The target is a DUF3052 domain-containing protein, with the sequence: MTSGYSGTPLAQKLGIKPGHHIAALGAPAHYLELLDPMPTGVRIDDAVSADVRLVHLFVTEQLALEAQLAKLRATVASDVVVWVSWPKRTSKVPTDITEDTIRDIALPMGWVDVKVCAVDLVWSGLKLVVRTALR

The starting minibinder is: MRRRERRERRERILARLRGLVRQLNAFSEALDEMARSGEISPEIEDQAEETTEFYTGEIQYLEYELRRLQ

Modelled complex:
Amino acid sequence: MTSGYSGTPLAQKLGIKPGHHIAALGAPAHYLELLDPMPTGVRIDDAVSADVRLVHLFVTEQLALEAQLAKLRATVASDVVVWVSWPKRTSKVPTDITEDTIRDIALPMGWVDVKVCAVDLVWSGLKLVVRTALR
Amino acid sequence: MRRRERRERRERILARLRGLVRQLNAFSEALDEMARSGEISPEIEDQAEETTEFYTGEIQYLEYELRRLQ
């Protein structure tokens, strides 16, 4: 039933606005289909650029998550939003990541989690921002 | 001396947490009232989300700080 499946569009849940440049790192092949309908003028690449407004990081392993968050903290502007996605427990995709794991890694680096959403049947998402005091 | 200082810091953080939770609850109640009266617009929804996220992030950070001061 599409109505029960298609509440708020994913792009809106992620905070994607017209003209935003998005970096999708490790995203599933159907990521662009998940985002339809998209706001006007949105660009999505598989690499981070200087004008990125949102990074969506897909990971399944804690060590990869830690390395990627440290890299992003060092290289992107402090007002850039980062969404971390990891497999849901029910998806059967192997992972050592939980929501608490993400917090344990992210908060010492200056991130705080501010929102949770489902991305699809496999992936959960946690919105990270740099603490206001560190900007 | 360090034990006393740690206890005083924990008490300050707890006081700040109580204040933030009260403010977030009051804000949420005001939003619910606006929604019931039909006064919510997309612009107001965006502002409300930003405010909620600000409070959520501050609360998450202070809870993390408490865990470090056990």

Every structure here, and every gain, loss or tie, is a computational estimate rather than a measurement.

How does S37A+Y64W affect predicted binding? The binder's S37, in helix 1, makes no lasting target contact, while its Y64, in helix 2, rests against the target's L107 and P108. Binding is predicted to be essentially unchanged, so the starting design remains our template, the best design so far. A37 still contributes no contact, and W64 covers the same residues, suggesting that this nonpolar patch accepts another aromatic ring.

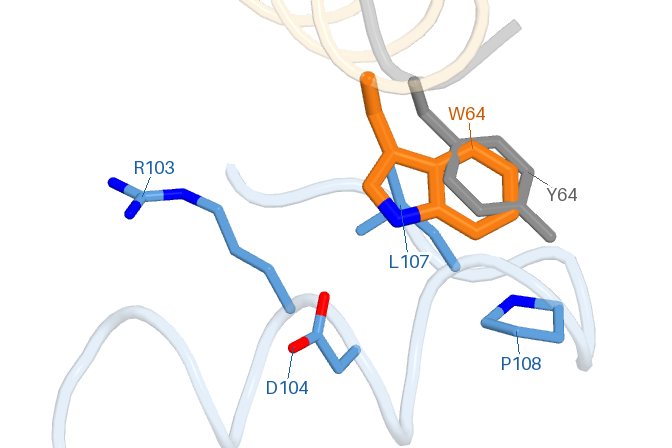
Y64W beside target R103, D104, L107 and P108, with the old side chain gray, the new one orange and target residues blue. These views use one predicted model apiece and draw its polar contacts as dashes; the text goes by what most predictions agree on, which may be fewer bonds.

Does E49Q+E53K strengthen the modelled hold on the target? In binder helix 2, E49 forms a salt bridge with target K115, and E53 forms one with K127 while lying against V114. No, predicted binding is far weaker, and no reliable placement emerges. Removing one negative charge and reversing another, both opposite lysines, probably replaces attraction with repulsion.

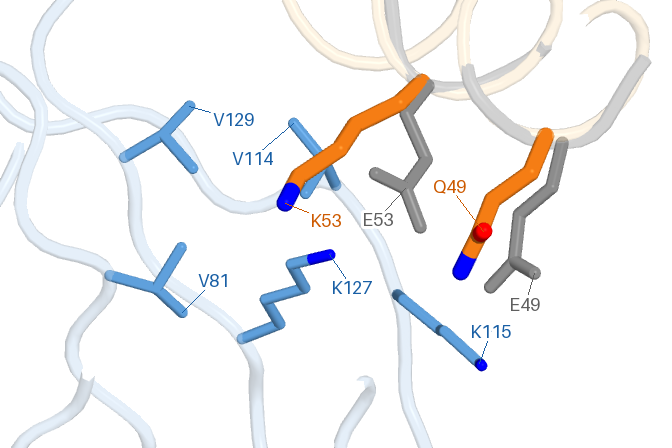
E49Q+E53K overlaid on the template's pose, near target V114, K115 and K127.

What is the verdict on T56S+G57A? The binder's T56 leans on target V114, and G57 grazes the strand from V112 to V114. The pair is predicted to be strongly detrimental, leaving the binding arrangement uncertain. Serine gives up a methyl group beside a valine, while alanine adds one where space may be tight. Either could be responsible.

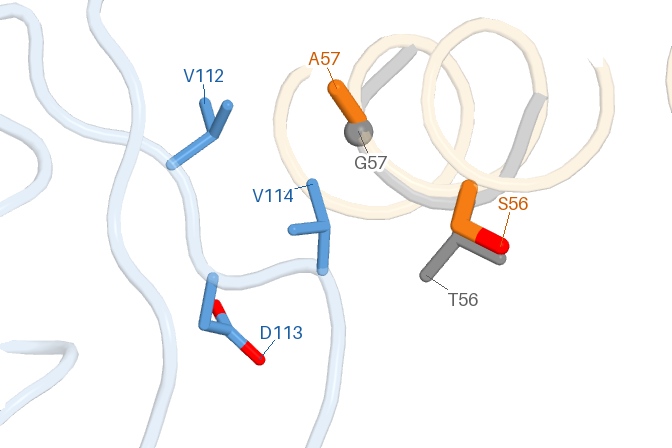
T56S+G57A beside target V112, D113 and V114.

Does D46T+Y61F have higher predicted affinity than the template? The binder's D46 pairs with the charge of target K17, and Y61 lies against R131, both partners sitting in loops. No, computed affinity is greatly diminished, with no dependable model of the complex. Threonine cannot form the salt bridge and phenylalanine lacks tyrosine's hydroxyl, but this step cannot separate those losses.

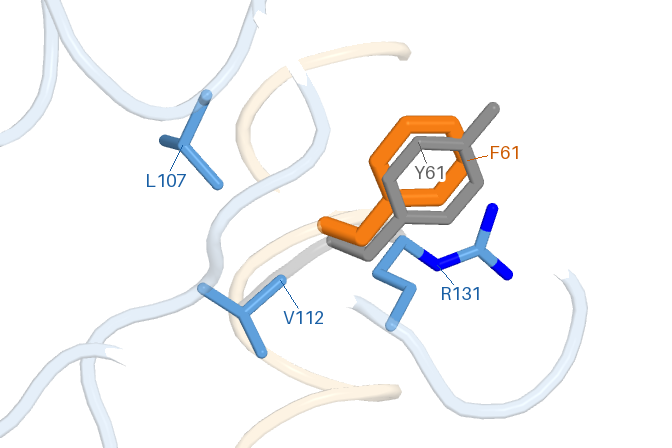
Y61F near target L107, V112 and R131.

Would swapping the template for G57R+Y64R improve our design? On the binder, G57 skims the target's V112 to V114 strand, and Y64 covers L107 and P108. No, the prediction is a large setback, without a trustworthy pose. Arginine at 57 may crowd the strand, and at 64 it brings charge to a nonpolar patch. Both also add positive charge facing a site rich in lysine and arginine.

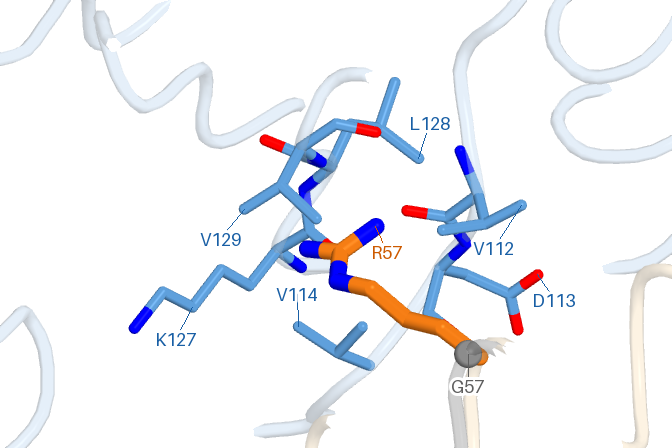
G57R overlaid on the template's pose, near target V112, D113, V114 and K127.

Before we order E49Y+Q60Y, is it expected to hurt binding? The binder's E49 holds the salt bridge to target K115, and Q60 rests on D113. Yes, predicted binding suffers badly, and the binder finds no convincing position. The charge at 49 is gone again, and a bulky ring at 60 may fit poorly against the strand.

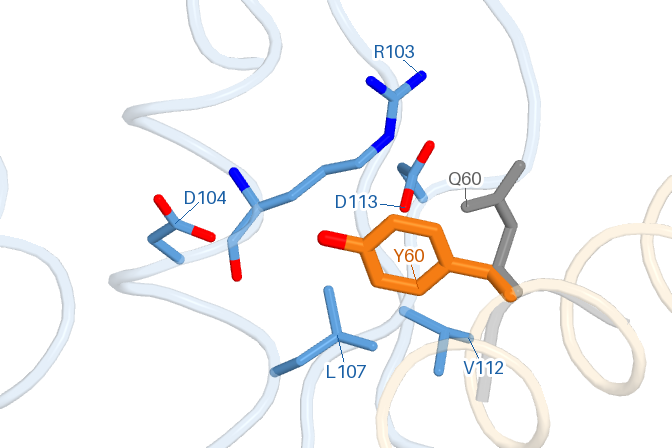
Q60Y overlaid on the template's pose, near target R103, L107, V112 and D113.

How would you characterise D46E+Y64V? The binder's D46 bridges to target K17, and Y64 sits over L107 and P108. Predicted binding is severely impaired, and the docking is unresolved. Glutamate preserves the charge, so charge alone cannot explain this. Its extra length may matter, or valine may be too small to replace the ring.

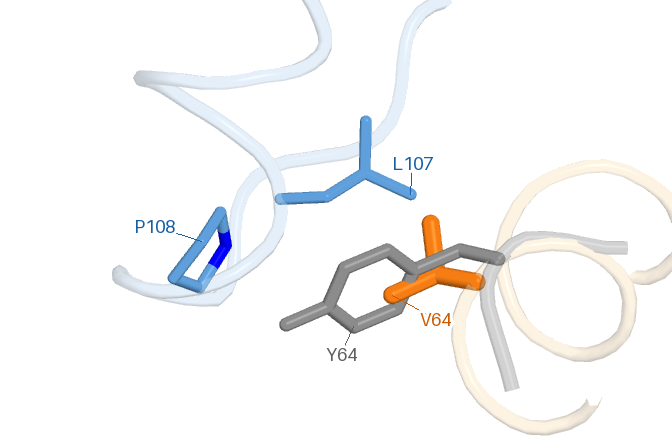
Y64V overlaid on the template's pose, beside target L107 and P108.

Does D46P+Y61V tighten the predicted grip? These binder positions supply the salt bridge to target K17 and the ring against R131. No, the modelled grip is much weaker, with no credible pose to inspect. Proline removes the charge and may disturb helix 2, while valine offers arginine no flat face to lie on.

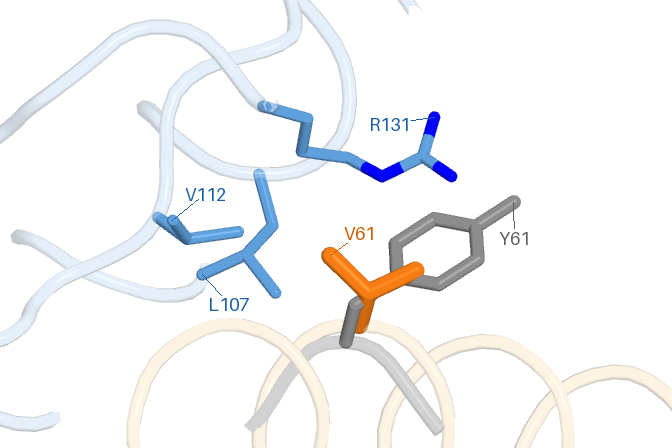
Y61V overlaid on the template's pose, near target L107, V112 and R131.

Where do we land on D46Q+Y64M? Again the binder's D46 engages target K17, and Y64 meets L107 and P108. The computed effect is heavily detrimental, and the binder's placement is unclear. Glutamine is uncharged, and flexible methionine may cover the patch less well than a ring. Every substitution of D46 has had a partner, so its own importance remains an inference.

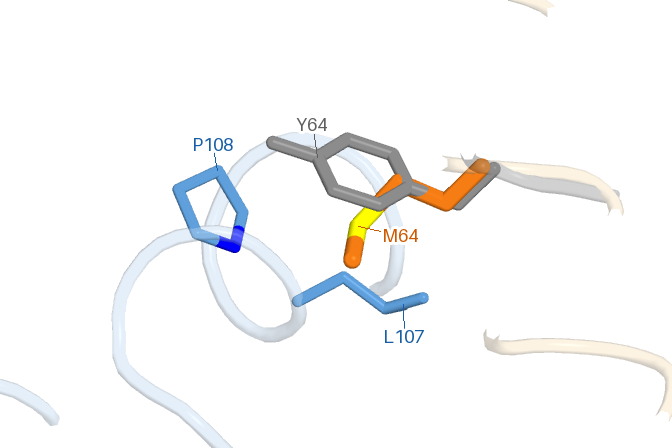
Y64M overlaid on the template's pose, beside target L107 and P108.

Is affinity expected to rise with T56V+Q60N? The binder's T56 touches target V114, and Q60 lies against D113. Yes, predicted affinity is greatly enhanced, and this variant becomes the template. V56 keeps the V114 contact, with a methyl in place of threonine's hydroxyl, plausibly a better match for a nonpolar neighbour. N60 stays against D113 and now hydrogen-bonds to both its backbone and its side chain. The shorter amide seems well placed for this strand, though neither substitution can claim the gain alone.

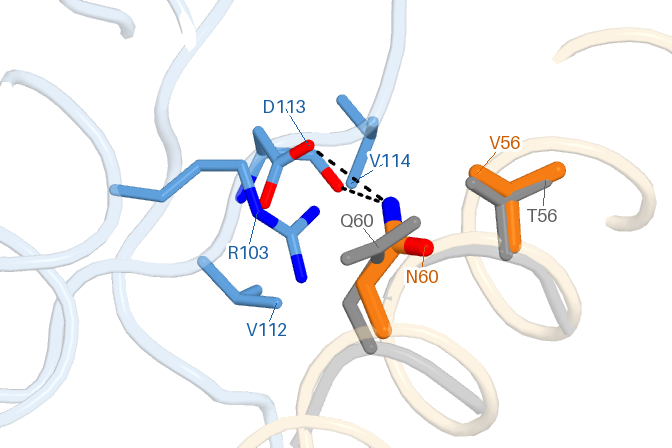
T56V+Q60N beside target R103, V112, D113 and V114.

Would E53I+Y61L be an improvement on this new template? The binder's E53 contacts target V114 and pairs with K127, while Y61 lies along R131. No, it is a major predicted setback, yielding no reliable complex. Isoleucine might suit V114 but cannot complement the lysine's charge, and leucine gives up the aromatic face beside the arginine.

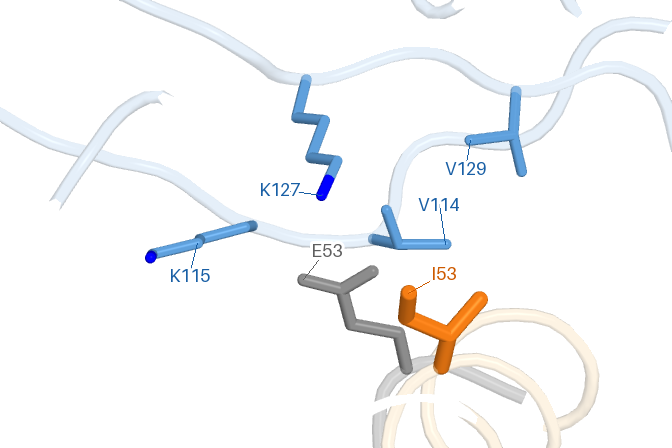
E53I near target V114, K115, K127 and V129.

If we order V56I+Y64F, should we expect binding to suffer? The binder's V56 meets target V114, and Y64 meets L107 and P108. No, the prediction is essentially neutral, and the template stays. I56 and F64 keep those same contacts. Position 56 apparently has room for another carbon, and the hydroxyl at 64 seems dispensable.

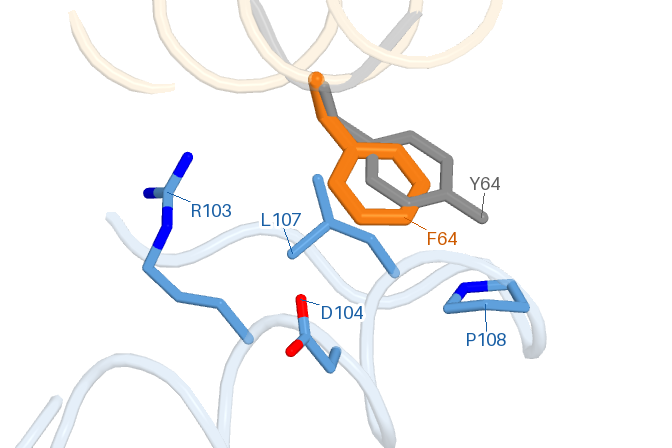
Y64F beside target R103, D104, L107 and P108.

What does E11I+L31V do to predicted binding? Both residues belong to binder helix 1, and neither touches the target consistently. Predicted binding improves, so these substitutions join T56V+Q60N in the template. I11 and V31 make no persistent target contact either, so the contacts do not explain the gain. An effect on the binder's own fold is possible.

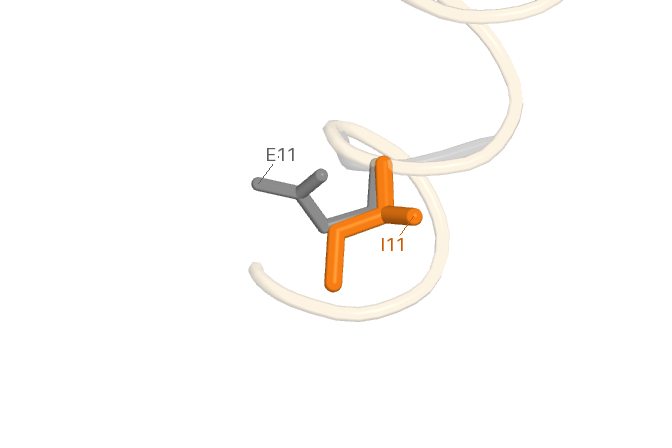
E11I on the binder, with no target residue close enough to be drawn.

Does Y64W+R67K strengthen the computed interaction? The binder's Y64 covers target L107 and P108, while R67 in this template forms a salt bridge with D104 but sits near the like-charged R103. No, predicted binding stays roughly where it was, and we keep the template. W64 retains the packing and adds a hydrogen bond to D104. K67 keeps the salt bridge without the close approach to R103. Either positive side chain seems to serve, and a tidier-looking interface need not fare better.

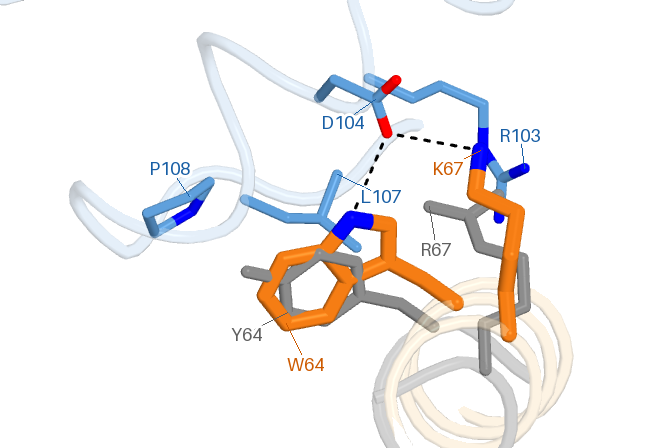
Y64W+R67K beside target R103, D104, L107 and P108.

And the verdict on F54Y+Y64W? The binder's F54, in helix 2, only brushes target T132, and Y64 rests on L107 and P108. The pair is predicted to be neutral and is not carried forward. Y54 remains at the fringe, where its hydroxyl appears to add little. W64 again keeps its packing and hydrogen-bonds to D104.

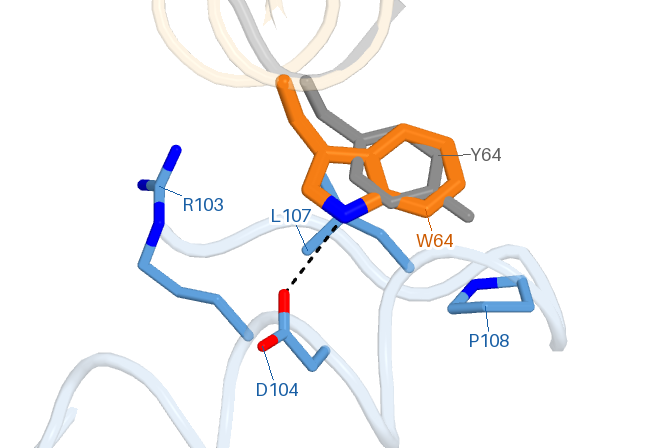
Y64W near target R103, D104, L107 and P108.

Does S41T+Y64W show enhanced affinity in the model? S41, in the binder's loop, has no regular target contact, and Y64 occupies the target's L107 and P108 patch. No, predicted affinity is comparable, and the template stands. T41 gains no contact, while W64 keeps the patch and again reaches D104. Perhaps that bond merely replaces one with water.

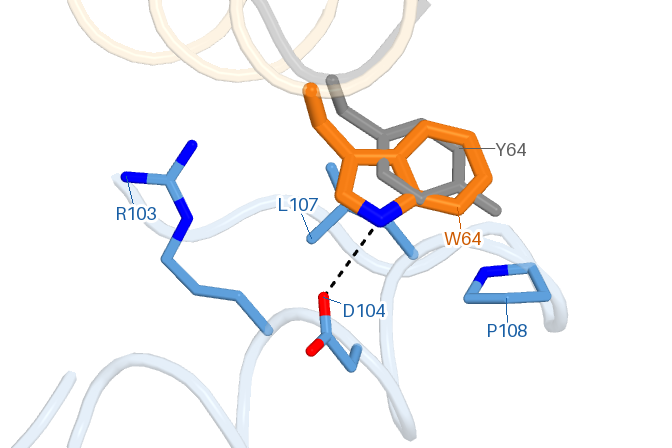
Y64W alongside target R103, D104, L107 and P108.

The best design overall therefore carries E11I+L31V+T56V+Q60N, and is predicted to bind far better than the start, through a confidently modelled interface: MRRRERRERRIRILARLRGLVRQLNAFSEAVDEMARSGEISPEIEDQAEETTEFYVGEINYLEYELRRLQ

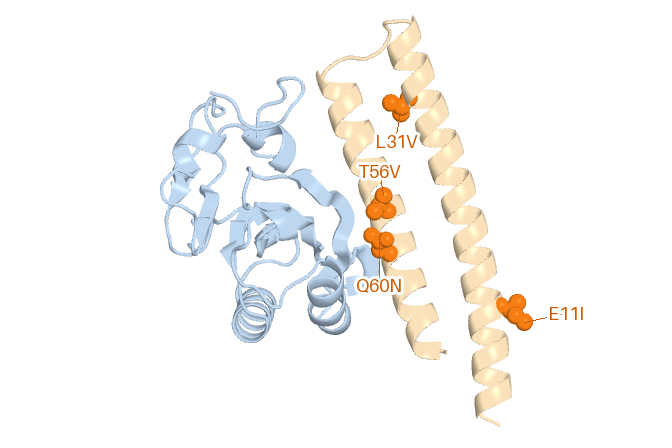
The whole final complex, with the target pale blue, the binder pale orange and side chains that differ from the start as orange spheres.

What, then, does this target want? The predictions favor an interface carried by binder helix 2, with acidic D46, E49 and E53 facing target K17, K115 and K127. In the middle, they favor valine or isoleucine at 56 against V114, glycine at 57, and asparagine at 60, bonding to D113 and touching R103. Further along, they favor tyrosine at 61 against R131, an aromatic ring at 64 over L107 and P108, and arginine or lysine at 67 for D104. They also favor I11 with V31, for reasons the contacts leave open.

The predictions argue against removing or reversing those acidic charges, enlarging 57, putting a bulky ring at 60, or giving up the rings at 61 and 64. Since substitutions always came in pairs, these warnings are firmer for the combinations tried than for any single position.